Designing a nanobody against Staphylococcus aureus MW0995

A helical surface of the UPF0358 protein MW0995 from Staphylococcus aureus mixes exposed hydrophobic side chains with many charged ones, mostly acidic. A binder must cover the greasy parts while compensating the polar groups for the water they lose.

Target sequence: MAKQATMKNAALKQLTKDADEILHLIKVQLDNLTLPSCPLYEEVLDTQMFGLQKEVDFAVKLGLVDREDGKQIMLRLEKELSKLHEAFTLV

Starting nanobody: QLQLVESGGGLVQAGGSLRLSCTASGSARYMGWFRQGPGKEREFVAVINTNTGRTYYVDSVKGRFTISRDNAKNTLYLQMNSLKSEDTAVYYCAASNGWIMGDADYWGKGTRVTVSS

Modelled complex:
């Protein structure tokens, strides 16, 4: 019980850290909309989102992260990514 | 409000092929397919980024299913080859501007695929 709770805390902490790194990339782009819109940058973000989703899904399957916590990790990023996509559409 | 209408579902023998279509009333950054088998939770199948064309698949369909899009017709396709009984499900077209793999903003009503042995 104590070892499993420690692993659950570590898994959630690591996933949150990974999510924060992606969130930083999204926010940098949002703060610098004068940068050229580049499909390669969008592909990098999509690849990072895909990788994180697989990490979250793996952690949930192992019981290390509750399904709701995994959902909230992804939702935070999805909201910011949507803002970025809308901003590029308007430019 | 984005509307999604699937078609192309049906009964097919194992090892066969089927192509699903989804007509969209507008555009979204991500379009994809989910499926829900009997007694199972809805699961992600495939997604395409409509701006970049990049695709992602769940591992169980990789190499057998191909997602594609006709931009001029605003239509999403799922080509399903080498079908297995485990592929039996209701298939949903889905769309989102954020990220789609876990959930989506817009859903179709679904089209039923039955794979018989």
């Amino acid at each position: 019980m104590a070892k499993q709770a420690t692993m659950k805390n570590a898994a959630l902490k690591q996933l949150t850290k990974d999510a924060d790194e992606i969130l930083h990339l999204i926010k940098v782009q949002l703060d610098n909309l004068t940068l050229p819109s580049c499909p390669l940058y969008e592909e990098v973000l999509d690849t990072q989102m895909f990788g994180l989703q697989k990490e979250v899904d793996f952690a949930v399957k192992l019981g290390l992260v509750d399904r709701e916590d995994g959902k909230q990790i992804m939702l935070r990023l999805e909201k910011e990514l949507s803002k970025l996509h809308e901003a590029f559409t308007l430019v | 409000q984005l509307q999604l209408v699937e078609s192309g579902g049906g009964l097919v023998q194992a090892g066969g092929s089927l192509r699903l279509s989804c007509t969209a009333s507008g555009s979204a950054r991500y379009m994809g397919w989910f499926r829900q088998g009997p007694g199972k939770e809805r699961e992600f199948v495939a997604v395409i980024n409509t701006n970049t064309g990049r695709t992602y698949y769940v591992d169980s369909v990789k190499g057998r299913f191909t997602i594609s899009r006709d931009n001029a017709k605003n239509t999403l396709y799922l080509q399903m080859n080498s079908l297995k009984s485990e592929d039996t499900a209701v298939y949903y077209c889905a769309a989102s501007n954020g990220w789609i793999m876990g959930d989506a903003d817009y859903w179709g009503k679904g089209t039923r695929v039955t794979v018989s042995s």

All structures and outcomes here are computed, with each change judged from a modelled interface and not by measurement. Numbering runs sequentially along each chain, not by an antibody scheme. Each step makes one or more swaps in the template, the best nanobody so far.

What does Met101Phe do?

Prediction: Binding is essentially unchanged, and the template stays. Like methionine, the ring rests against target Phe50 and Gln53, so one hydrophobic group seems simply to replace another.

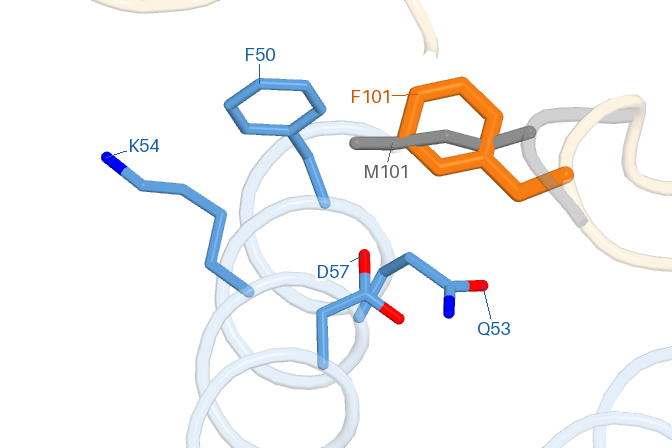
Met101Phe, with the old side chain gray, the new one orange, and target Phe50, Gln53, Lys54 and Asp57 blue. The close-ups each come from a single predicted structure, whose polar contacts are dashed; only those that persist from model to model count as bonds in the text.

How do Thr52Asn and Gly98Tyr fare together?

Prediction: The effect is negative, and neither is kept. Tyr98 settles against target Glu78 and Ser82, which glycine only grazes, but Asn52 loses threonine's packing on target Glu42 and Glu43. Either swap could be responsible.

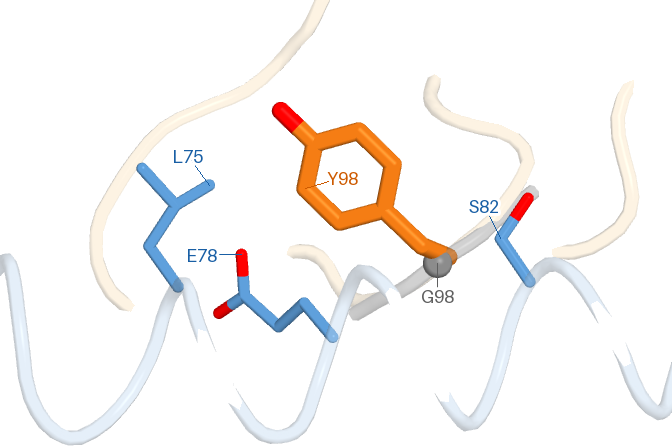
Gly98Tyr beside target Leu75, Glu78 and Ser82.

What follows from Ala28Ser with Met101Glu?

Prediction: Computed affinity decreases sharply, so both are dropped. Binder Ala28 has no steady contact, whereas Met101 lies on target Phe50 and Gln53. The variant cannot be placed reliably, perhaps because a carboxylate suits neither that hydrophobic ring nor the acids nearby.

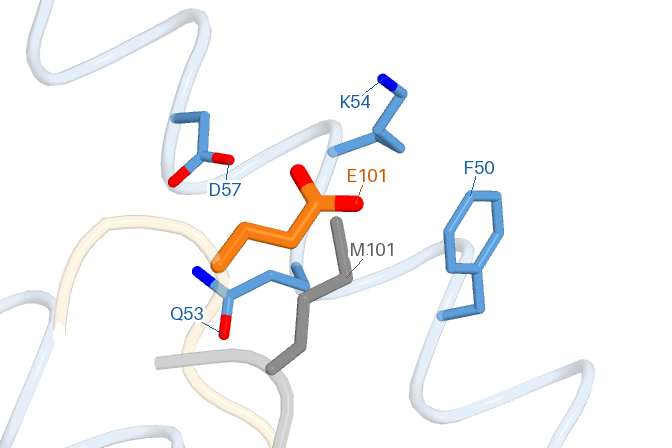
Met101Glu with target Phe50, Gln53, Lys54 and Asp57.

What about Thr52Asn with Met101Asn?

Prediction: The pair is expected to weaken binding and is discarded. Asn101 hydrogen-bonds to target Glu78 but gives up Phe50 and Gln53, while Asn52 again only brushes target Glu42 and Glu43. The lost packing may outweigh the new bond.

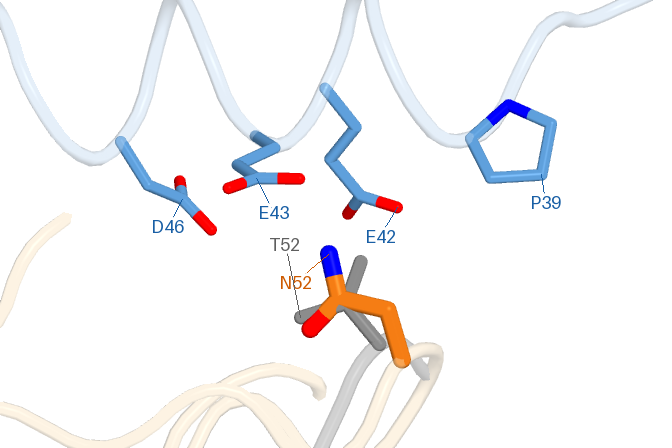
Thr52Asn near target Pro39, Glu42, Glu43 and Asp46.

How do Asn49Lys and Asn51Lys affect binding?

Prediction: Modelled affinity decreases, and the asparagines stay. Their hydrogen bonds to the target become salt bridges, from Lys49 to Glu42 and Asp46 and from Lys51 to Glu42. However, binder Arg29 loses its own bridge to Glu42, suggesting that the crowded positive charges compete for one acid.

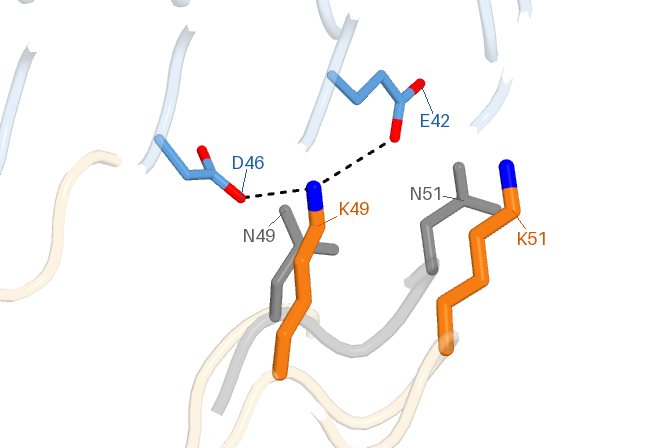
Asn49Lys and Asn51Lys with target Glu42 and Asp46.

What does Gly102Ser do?

Prediction: The effect is neutral, leaving the template as it is. Glycine skims target Gln53, and serine adds only a glancing contact with target Glu78.

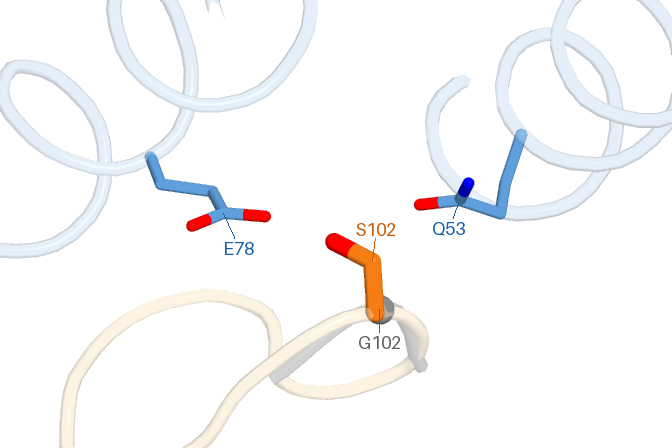
Gly102Ser near target Gln53 and Glu78.

What happens when Met101Phe and Gly102Ser are combined?

Prediction: The effect is positive, and both enter the template. Phe101 keeps methionine's contacts with target Phe50 and Gln53, while Ser102 now hydrogen-bonds to target Glu78 through both backbone and side chain. Neither swap helps alone, so the ring may position the loop for serine to reach the acid.

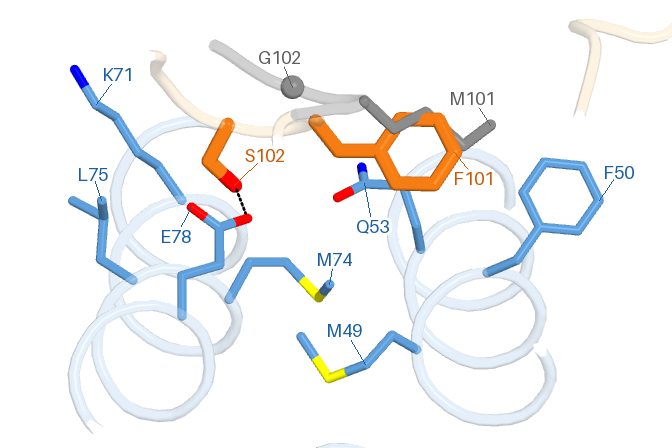
Met101Phe and Gly102Ser among target residues including Phe50, Gln53 and Glu78.

How does Ser102Asp fare?

Prediction: It is expected to weaken binding greatly, and serine stays. No dependable binding arrangement emerges. Serine's hydroxyl can donate a hydrogen bond to target Glu78, whereas aspartate would probably repel it.

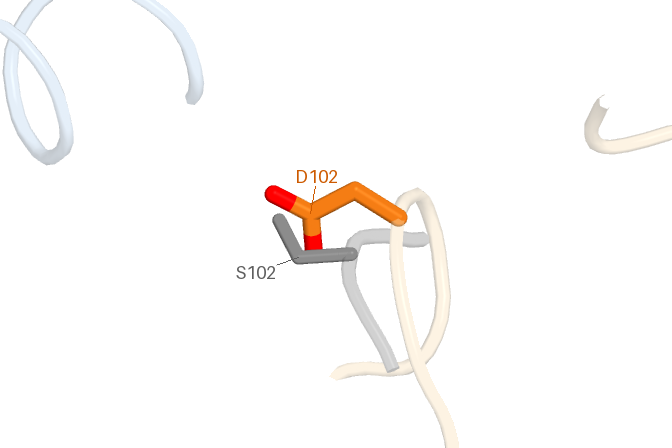
Ser102Asp, with the old binder laid onto the new pose and no target residue close enough to draw.

What comes of Ala28Ser with Ile100Pro?

Prediction: Computed affinity increases, and both are carried forward. Neither position touches the target steadily, before or after, but binder Phe101 shifts from target Phe50 to Asp57 and Met74. Proline restricts the backbone and may reshape the loop, although this step cannot separate the two swaps.

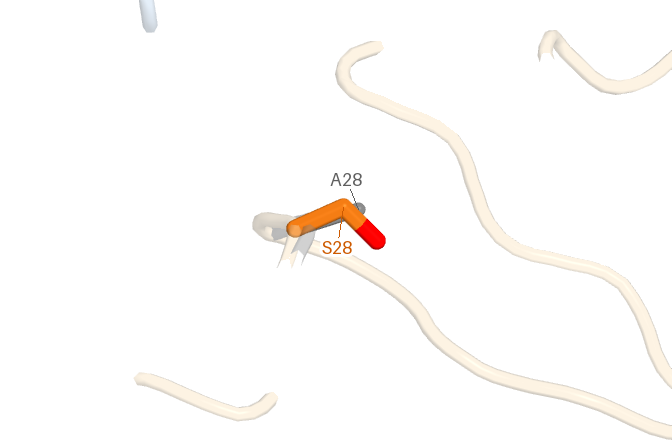
Ala28Ser, with no target residue close enough to draw.

What does Phe101Tyr change?

Prediction: It strengthens modelled binding and joins the template. The ring still lies against target Gln53, Asp57 and Met74, and it gains a hydrogen bond to Asp57. The added hydroxyl plausibly satisfies the acid without sacrificing hydrophobic contact. Binder Ser102 also gains packing against target Lys71.

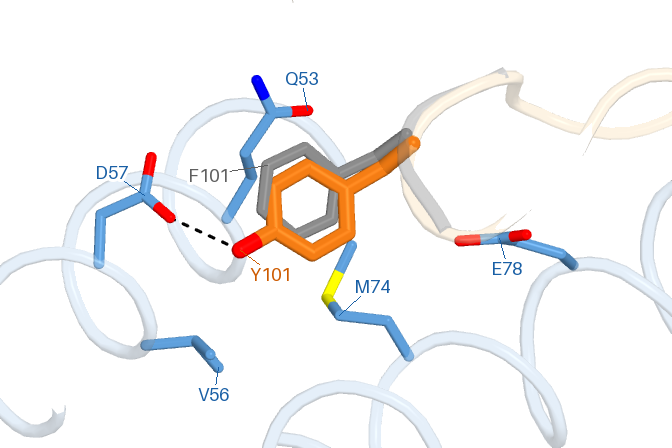
Phe101Tyr with target Gln53, Val56, Asp57, Met74 and Glu78.

What about Gly98Gln?

Prediction: The effect is slightly negative, so glycine remains. Like glycine, glutamine only grazes target Glu78 and Ser82, with a further light touch on Leu75. Contacts shift elsewhere: binder Arg29 trades its hydrogen bond to target His85 for one to Thr89, and binder Tyr30 leaves target Leu81. The added bulk may unsettle its neighbours for little return.

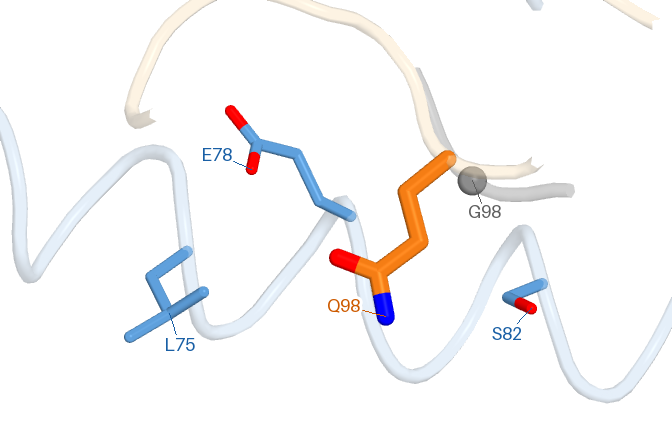
Gly98Gln beside target Leu75, Glu78 and Ser82.

How does Ser102Thr compare?

Prediction: Computed affinity holds level, and serine is retained. Both residues hydrogen-bond to target Glu78 and the backbone of Lys71, and both nestle against Lys71 and Leu75. The shared hydroxyl appears to matter more than the extra methyl.

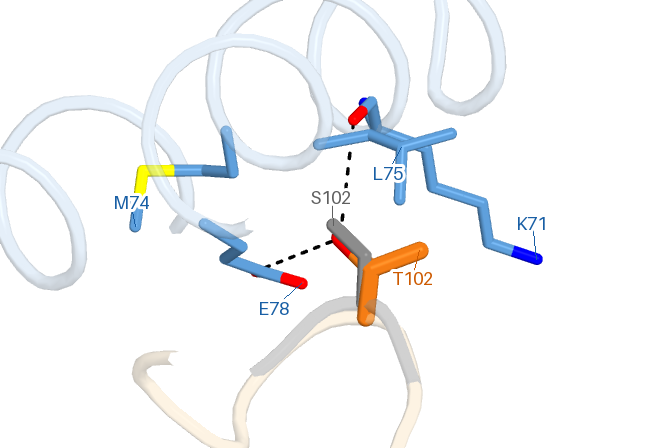
Ser102Thr with target Lys71, Met74, Leu75 and Glu78.

What do Arg54Ala and Tyr101Lys do together?

Prediction: There is little net change, and neither is adopted. Ala54 still touches target Glu43 but loses arginine's salt bridge. Lys101 replaces tyrosine's hydrogen bond to target Asp57 with a salt bridge and still lies along Gln53 and Met74. A loss and a gain may cancel, or both swaps may be harmless.

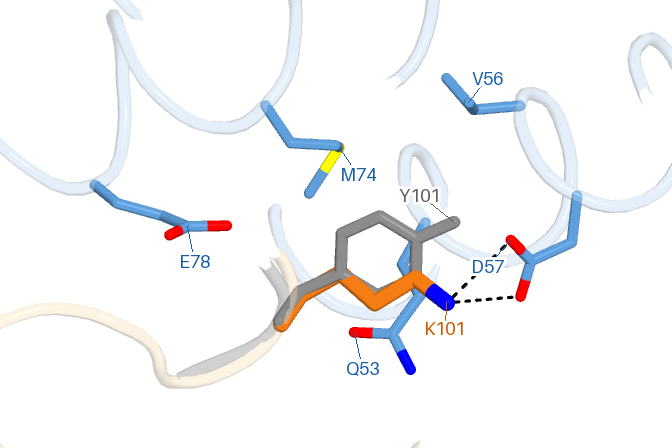
Tyr101Lys with target Gln53, Val56, Asp57, Met74 and Glu78.

What follows from Tyr30Arg with Tyr101Phe?

Prediction: The effect is strongly negative, and the template stands. The variant has no reliable placement. In the template, Tyr30 lies against target Asp46, Leu81 and His85 and hydrogen-bonds to Asp46 and His85, while Tyr101 bonds to target Asp57. Since an earlier template tolerates Phe101, losing Tyr30 is the likelier main cause.

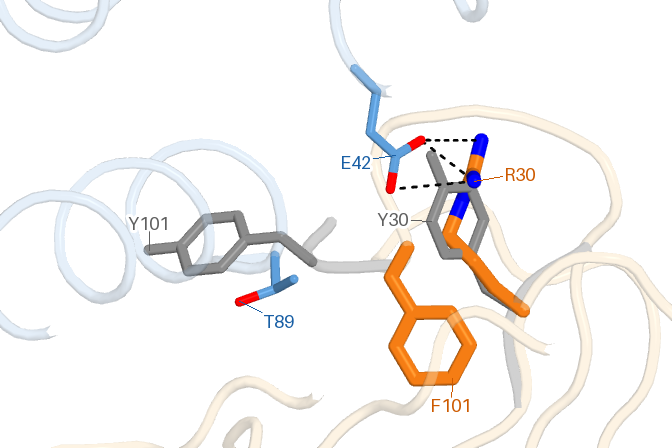
Tyr101Phe and Tyr30Arg, with the old binder laid onto the new pose and target Glu42 and Thr89 drawn.

How do Tyr30Asn and Trp99Asn fare?

Prediction: Modelled affinity decreases steeply, and both are rejected. The swaps remove the Tyr30 ring along with Trp99, which covers target Asp46, Met49 and Phe50 and hydrogen-bonds to Gln53. The resulting complex is too uncertain to read, but small polar amides probably cannot replace such broad surfaces.

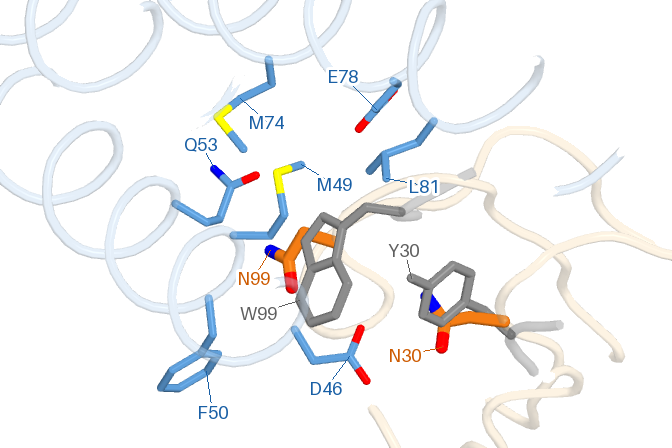
Trp99Asn and Tyr30Asn with target residues including Asp46, Met49, Phe50 and Leu81.

What happens with Tyr56Met and Trp99Ser?

Prediction: The pair is expected to weaken binding severely and is not kept. Binder Tyr56 rests on target Asp46, Thr47 and Phe50 and hydrogen-bonds to Thr47, sharing Asp46 and Phe50 with binder Trp99. Without the two rings, no convincing pose appears. Lost aromatic packing is a likely cause, though neither swap is tested alone.

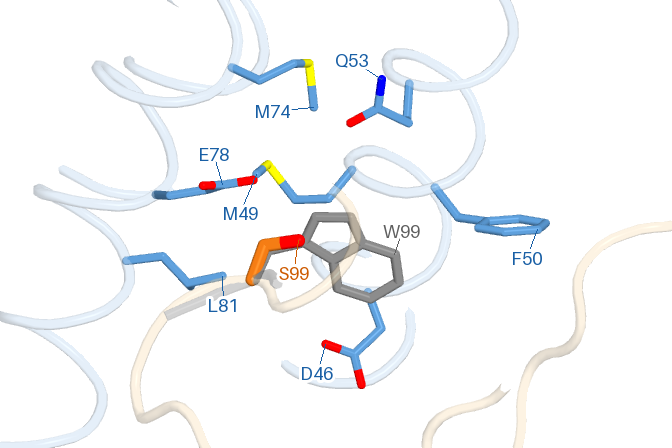
Trp99Ser with target residues including Asp46, Met49, Phe50 and Gln53.

The best design carries Ala28Ser, Ile100Pro, Met101Tyr and Gly102Ser. Its interface is modelled with confidence, and its predicted binding is far better than that of the starting nanobody.

Final sequence: QLQLVESGGGLVQAGGSLRLSCTASGSSRYMGWFRQGPGKEREFVAVINTNTGRTYYVDSVKGRFTISRDNAKNTLYLQMNSLKSEDTAVYYCAASNGWPYSDADYWGKGTRVTVSS

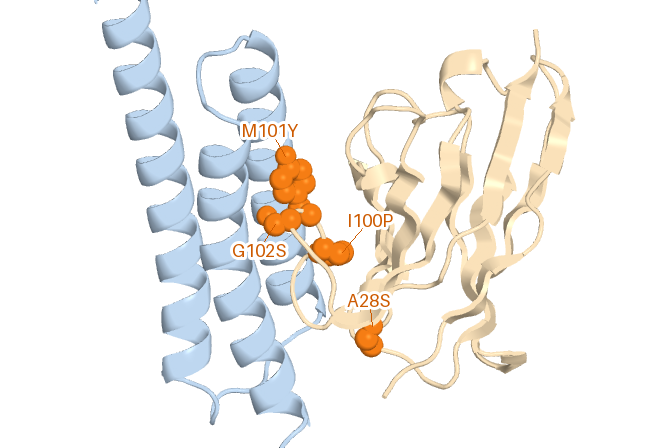
The whole final complex, with the target pale blue, the binder pale orange and the side chains that differ from the start as orange spheres.

The predictions favor a binder with an aromatic core of Tyr30, Tyr56 and Trp99, spread over target Asp46, Met49, Phe50, Leu81 and His85, although the evidence comes from paired swaps. At binder position 101 they favor a side chain that packs against target Gln53 and Met74 while bonding to Asp57, as tyrosine does and lysine may. Position 102 suits a small hydroxyl residue, serine or threonine, facing target Glu78. Binder Ser28 and Pro100 help as a pair without steady contact.

Around target Glu42, the predictions favor keeping binder Arg29, Asn49, Asn51 and Thr52. They argue against crowding that acid with lysines, placing acidic residues at binder 101 or 102, enlarging Gly98, or stripping the aromatic core.